Mutating a nanobody against the copper chaperone CopZ

The target is CopZ from Methanobrevibacter, a member of a family of small proteins that ferry copper within cells. The site is a largely helical face with adjoining loops, where a hydrophobic patch is bordered by acidic side chains.

Target sequence, possibly one domain of the protein: MDEKKINVVGMHCPSCVAAVELCMTDLDGVEEAKADLETNTVSVKYDSSKVTDDDLAGAVEEAGFKVE

Starting nanobody: QVQLVESGGGLVQAGGSLRLSCAASGRTFDIRIVAWFRRAPGKEREFVAAINWRKGRTYYTDSVKGRFTISRDHAKNTVSLQMNSLRPEDTAVYYCAAKLRYSTSYDIFDSWGQGTRVTVSA

Modelled complex:
Amino acid sequence: MDEKKINVVGMHCPSCVAAVELCMTDLDGVEEAKADLETNTVSVKYDSSKVTDDDLAGAVEEAGFKVE
Amino acid sequence: QVQLVESGGGLVQAGGSLRLSCAASGRTFDIRIVAWFRRAPGKEREFVAAINWRKGRTYYTDSVKGRFTISRDHAKNTVSLQMNSLRPEDTAVYYCAAKLRYSTSYDIFDSWGQGTRVTVSA
Repeated sequence: MDEKKINVVGMHCPSCVAAVELCMTDLDGVEEAKADLETNTVSVKYDSSKVTDDDLAGAVEEAGFKVE
Repeated sequence: QVQLVESGGGLVQAGGSLRLSCAASGRTFDIRIVAWFRRAPGKEREFVAAINWRKGRTYYTDSVKGRFTISRDHAKNTVSLQMNSLRPEDTAVYYCAAKLRYSTSYDIFDSWGQGTRVTVSA
């Protein structure tokens, strides 16, 4: 199980956190996603044999935000 | 392309319970997240809880954790909010909202219901 911290532009509310975390954990192979409004990051625990960096970035974009 | 209709609101005494329902119709395959928001008189709309449509993962605002439970039923295309240990401060119009796949909207949630009123008396 791998971990990664992703910079996310535009998170500033509880519904933003919910959207990012829930979109990311919708990916098969993502175990946990924890968004932090103070640092504008999301920390992800995932199986890199199932989930690519492009998949992770796509989930952030699907939630409505940009990866920096 | 997705219509949302809330139901189950009403008047209840403090300490009581209500179960809200949000019925989805239209292109329900496009639903990614369903959330509940609420708007108290004279206040801004606030986030309450959300659920991932496919996997059922949930997220709650701090003020409702342990008291409210969000759930979804794929067969009925519904999302429910079970509200226990209600307080006068929970009085509001409750709205369900959906985030759809392939959304390009600036807003996170693409579709909104018209709301159902919940009144909690002391």

Numbering is sequential along each chain and follows no antibody scheme. At the outset, the nanobody's framework residues F37 and F47 rest around target S15, CDR2 runs along the target from V17 to E31, and CDR3 reaches target E62, A63 and F65. In CDR1, I33 covers target A19 and L22, while R32 pairs with target D26 and E62.

The structures are predictions, and every statement about binding is inferred from them without measurement. Each candidate carries mutations in the nanobody and is compared with its parent, the best design so far.

1. K99->H is predicted to be harmful. The CDR3 lysine lies against target C23 and A63 and hydrogen-bonds to the backbone of E62. Histidine bonds to the target's A63 backbone instead and loses both C23 and E62, which may explain the cost in this background.

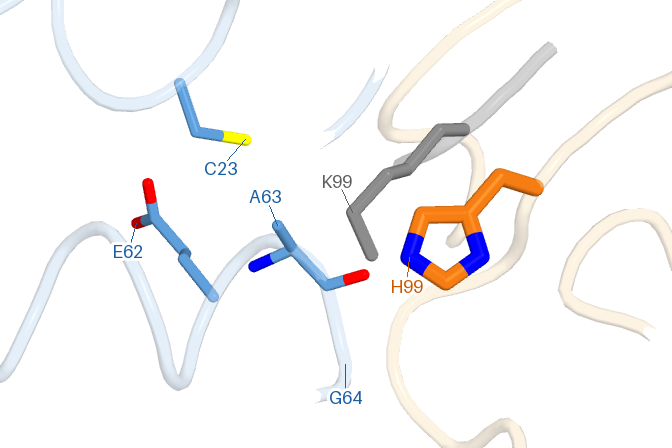
K99->H near target C23, E62 and A63, with the old side chain gray, the new one orange and target residues blue. Throughout, dashed lines are the polar contacts of just the one model drawn; the text counts only contacts that most of the models share.

2. With R54->A/K99->H, the modelled interface deteriorates sharply. No reliable pose emerges, so the new contacts cannot be read. In the parent, R54 of CDR2 forms salt bridges with target D26 and D28. Alanine cannot make these, which probably compounds the cost of the histidine.

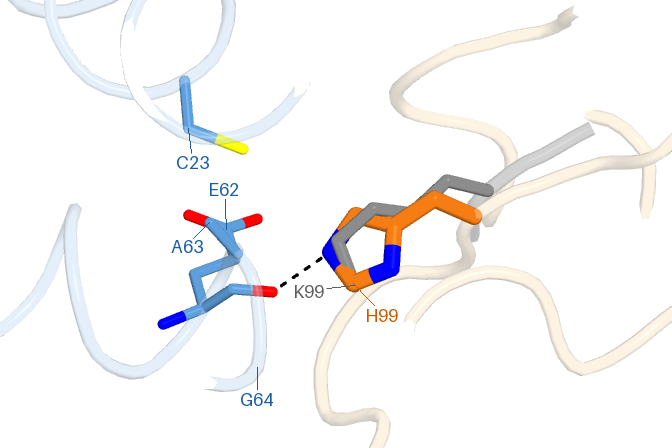
The K99->H mutation of this pair, with target C23, E62 and A63.

3. I33->L/K55->Y is far inferior by the score, and the nanobody cannot be placed with confidence. The parent's K55, in CDR2, bonds to the backbone of target T25 and L27 and pairs with D28. Tyrosine removes that charge while leucine reshapes the CDR1 contact with target A19 and L22, so either could contribute.

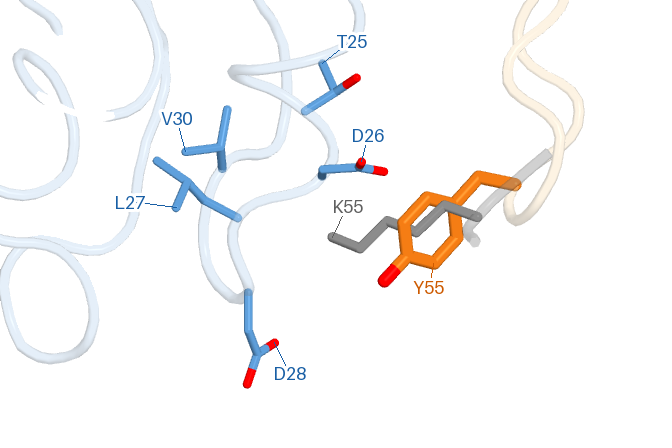
K55->Y beside target T25, D26, L27 and D28.

4. Y102->R improves the modelled interface and is carried forward. This CDR3 position bonds to target E62 through its own backbone both before and after, so the contacts do not explain the gain. An extra positive charge near an acidic surface is a plausible reason.

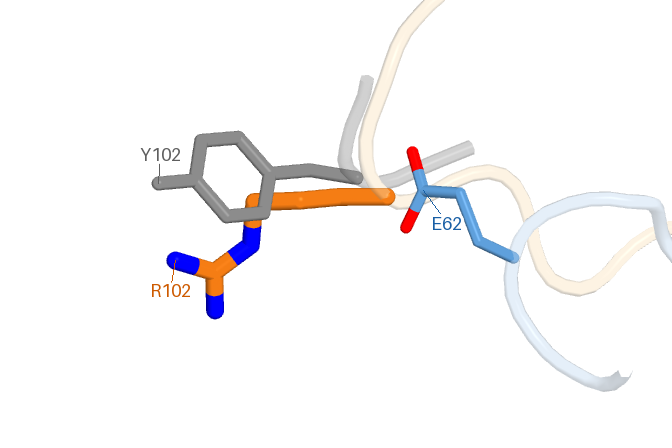
Y102->R next to target E62.

5. R54->K/T58->Y is inferior to the new parent by the score. Lysine keeps the charge but merely leans on target D26, without arginine's two salt bridges or its bond to the D26 backbone. Nanobody position 58 only grazes target L22 either way. I suspect the lost reach and hydrogen bonding of the guanidinium group, though the mutations are not separated.

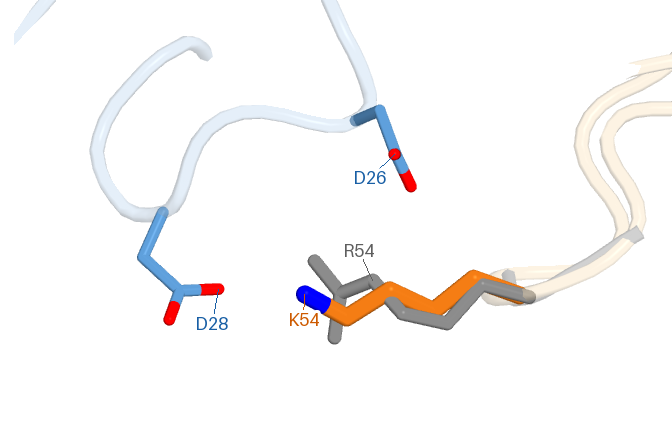
R54->K with target D26 and D28.

6. I51->V is predicted to be harmless but brings no clear gain, so the parent stays. Either side chain at this CDR2 position hardly reaches target L22, and a new hydrogen bond from nanobody N52 to target D26 makes no evident difference.

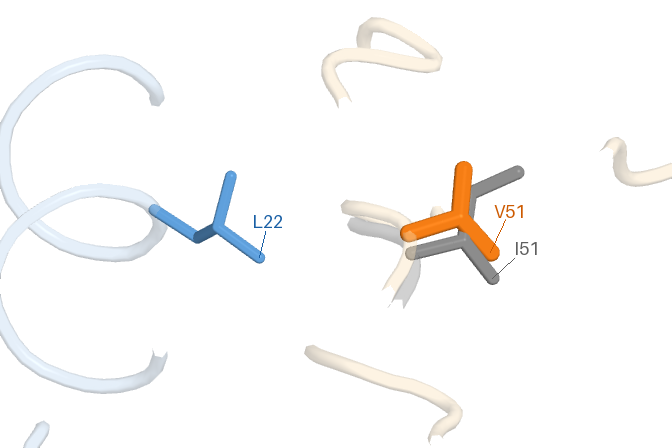
I51->V near target L22.

7. The modelled interface deteriorates with R54->H/R57->I. Histidine still touches target D26 but forms no salt bridges. R57, also in CDR2, lies on target T25 and bonds to the E31 backbone, whereas isoleucine settles on target L22. Nanobody N52 and K55 gain contacts with target T25, but K55 loses its bridge to target D28 and R102 its bond to target E62. The new contacts apparently cannot repay the polar ones lost.

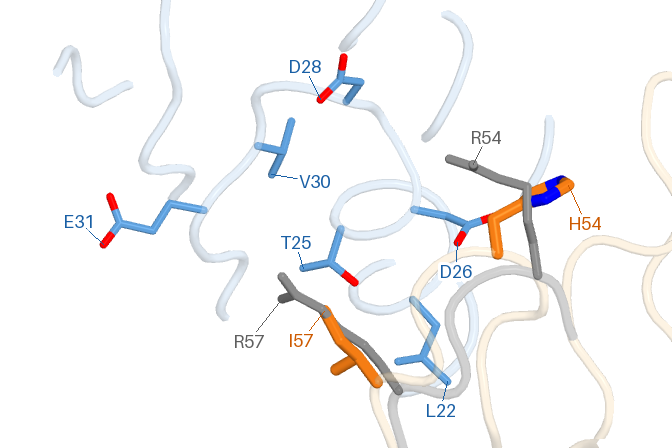
R54->H/R57->I among target L22, T25, D26, D28 and E31.

8. R54->G/R102->G is predicted to be harmful. G54 scarcely meets target D26, and neighbouring K55 also loses its salt bridge to target D28. G102 preserves the main-chain bond to target E62, which needs no side chain. Removing two positive charges opposite an acidic face is the likely problem.

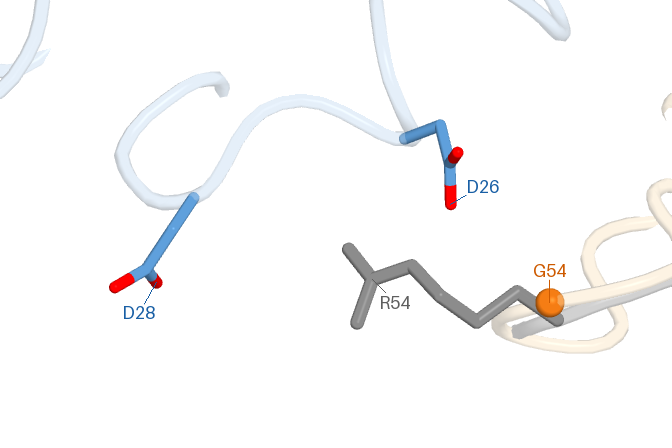
R54->G opposite target D26 and D28.

9. K99->F is far inferior by the score and yields no trustworthy pose. The parent's lysine bonds to the backbone of target E62 and rests on A63. Phenylalanine offers bulk without a side-chain donor, which suggests that this position needs a polar group.

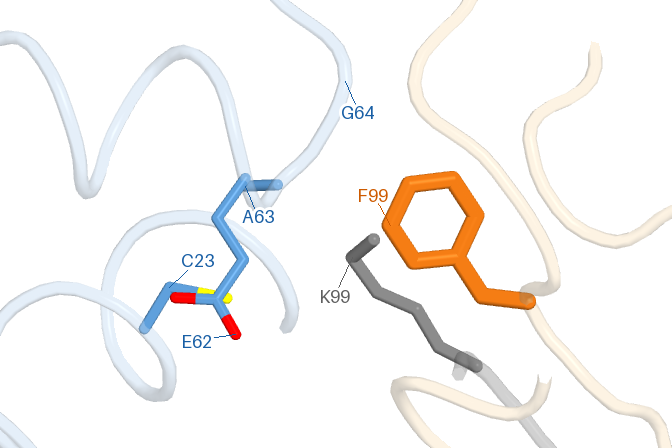
K99->F with target C23, E62 and A63.

10. With I33->L/R54->G, the modelled interface deteriorates. Leucine only brushes target A19 and C23, where isoleucine sits firmly on A19 and L22. Glycine again gives up the bridges to target D26 and D28, and nanobody R102 loses its bond to target E62. Both the hydrophobic and the charged contacts appear to suffer.

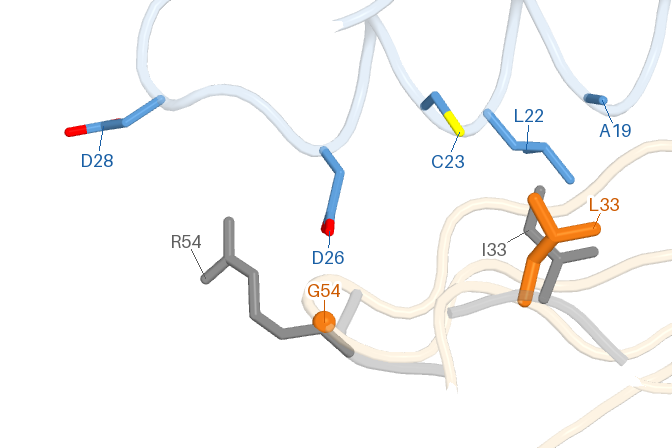
I33->L/R54->G with target A19, L22, C23, D26 and D28.

11. R57->Y/I108->P is inferior by the score. Tyrosine stays against target T25 but drops the bond to the E31 backbone. In CDR3, I108 covers target C16 and F65, while proline makes only glancing contact with A19 and A63. Either loss could account for the result.

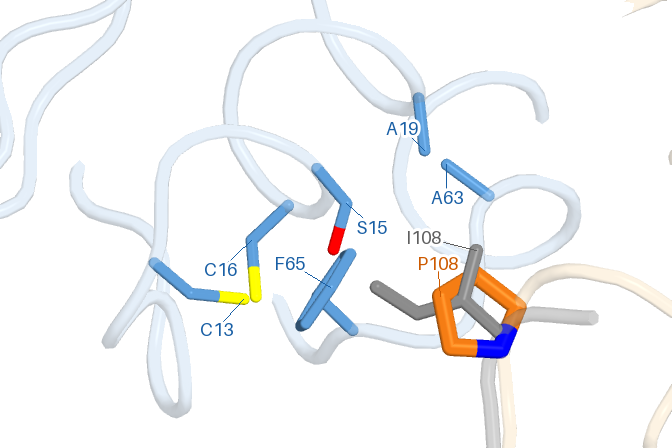
I108->P amid target C16, A19, A63 and F65.

12. R54->E/K99->L is predicted to be very harmful, leaving no dependable model of the complex. Glutamate would put a negative charge opposite target D26 and D28, and the leucine side chain cannot bond to the target's E62 backbone. Both are reasonable suspects on chemical grounds.

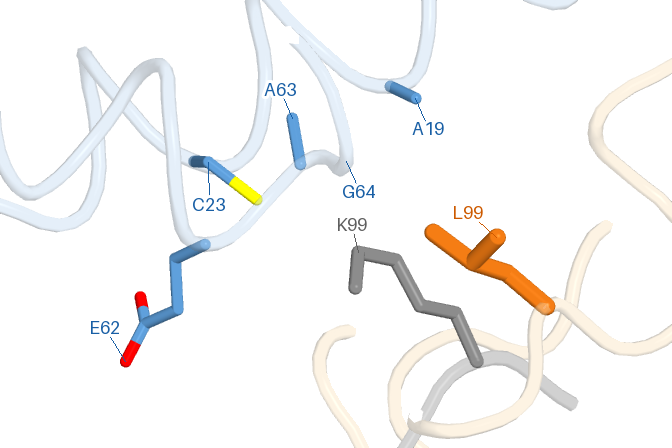
K99->L near target A19, C23, E62 and A63.

13. K55->R/Y106->T makes the modelled interface deteriorate. Arginine retains the salt bridge to target D28 but loses lysine's bonds to the T25 and L27 backbone, and nanobody R54 no longer pairs with target D28. Position 106 in CDR3 has no stable target contact either way. Lysine's compact tip may fit this backbone better, although an indirect effect of the threonine is possible.

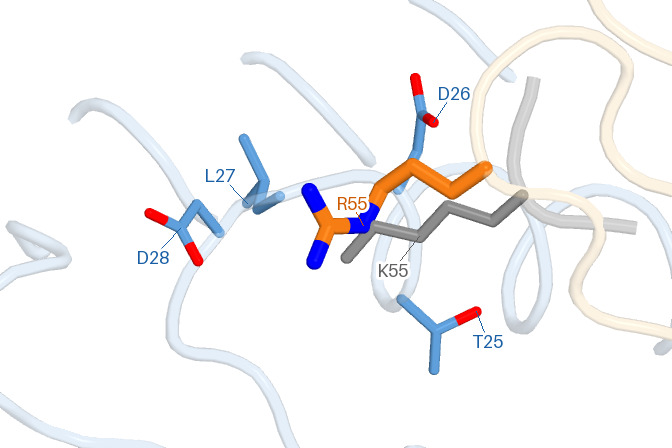
K55->R alongside target T25, D26, L27 and D28.

14. R32->L/K99->H is superior by the score and becomes the parent. Leucine exchanges the salt bridges to target D26 and E62 for packing against C23, D26 and E62. Meanwhile nanobody R101 takes up a salt bridge, and N52 a hydrogen bond, with target D26. H99 keeps the bond to the target's E62 backbone and adds another to that residue. Since K99->H alone is unfavorable in the starting design, its effect seems to depend on its surroundings, perhaps because removing R32 frees target E62.

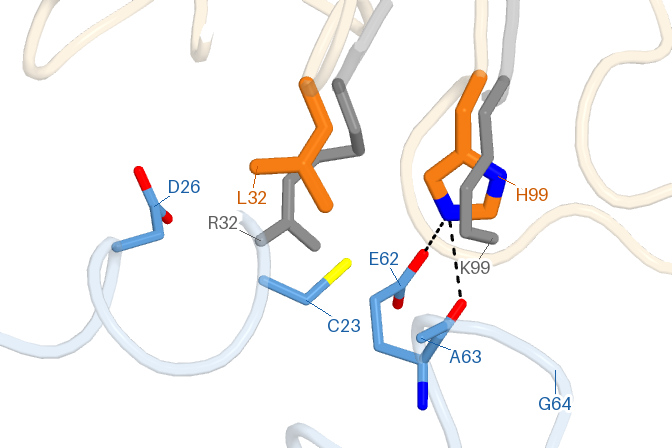
R32->L/K99->H with target C23, D26, E62 and A63.

15. The modelled interface deteriorates severely with I33->L/R54->Y. L33 holds target A19 and L22 and adds C23, but nanobody L32 loses target C23 and D26. Tyrosine barely reaches target D26, and the salt bridges from nanobody positions 54 and 55 all disappear. That loss is my leading explanation, with the CDR1 rearrangement possibly adding to it.

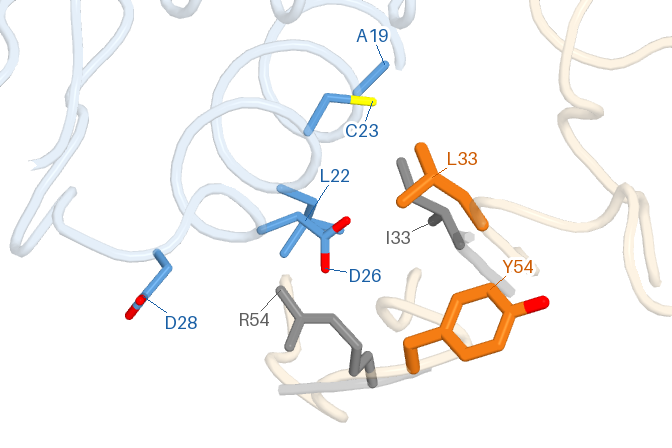
I33->L/R54->Y with target A19, L22, C23, D26 and D28.

16. I51->V/N52->Q is predicted to be helpful, and both mutations are kept. Glutamine, one methylene longer, preserves asparagine's packing and backbone bond with target L22. It trades a hydrogen bond to target D26 for one to T25, while lying against D26. V51 remains peripheral. The gain comes even though nanobody L32 loses target C23 and D26, and H99 gives up its extra bond to target E62 as it settles on A63.

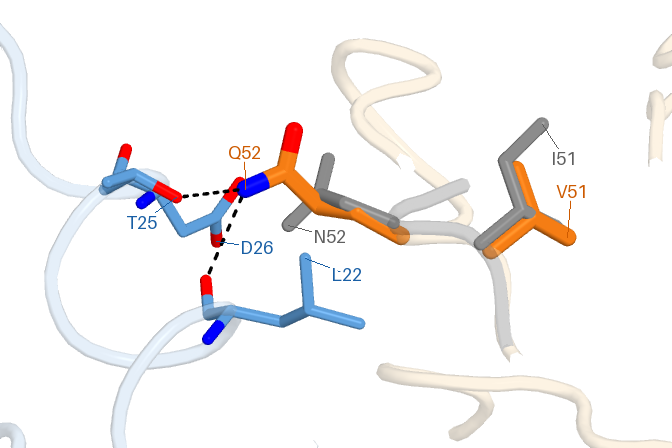
I51->V/N52->Q beside target L22, T25 and D26.

17. Q52->N is inferior by the score, so glutamine stays. Asparagine holds target L22 but loses the T25 bond and the D26 packing, and nanobody R102 loses its bond to target E62. Because V51 is unchanged, this reversal isolates position 52 and supports glutamine as the useful half of the preceding pair.

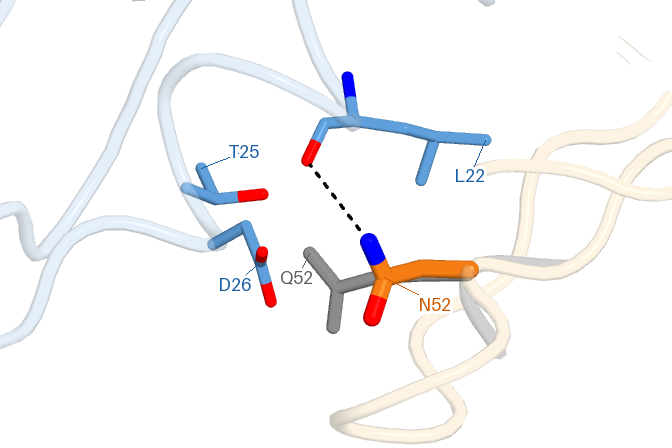
Q52->N beside target L22, T25 and D26.

The best design is candidate 16, which carries R32->L/I51->V/N52->Q/K99->H/Y102->R. It is far superior to the start by the score, and its interface is predicted with confidence.

Final sequence: QVQLVESGGGLVQAGGSLRLSCAASGRTFDILIVAWFRRAPGKEREFVAAVQWRKGRTYYTDSVKGRFTISRDHAKNTVSLQMNSLRPEDTAVYYCAAHLRRSTSYDIFDSWGQGTRVTVSA

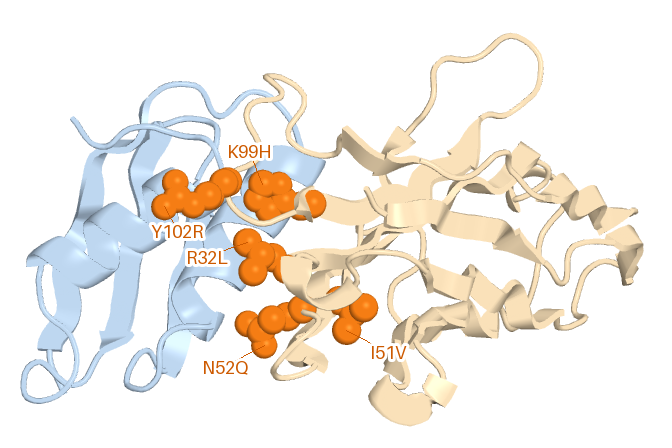
The final complex, with the target pale blue, the nanobody pale orange and side chains that differ from the start as orange spheres.

The predictions favor a binder that meets the target's T25 to D28 stretch with a basic, hydrogen-bonding CDR2: R54 for the two aspartates, K55 for D28 and the nearby backbone, and Q52 for L22 and T25, with R57 extending to target E31. Hydrophobic cover comes from nanobody I33 on target A19 and L22, and I108 on target F65. Nanobody F37, F47, Y59 and F109 line the target helix between P14 and E21, though none is tested by mutation. Near target E62, the models prefer R102 and a hydrogen-bond donor at position 99, either lysine or, in the company of L32, histidine.

The predictions argue against hydrophobic side chains at nanobody position 99 and against shortening Q52. Every candidate that replaces I33, R54, K55, R57 or I108 also fares worse, although each carries a second mutation. Of these five, the case for keeping R54 rests on the widest range of substitutions.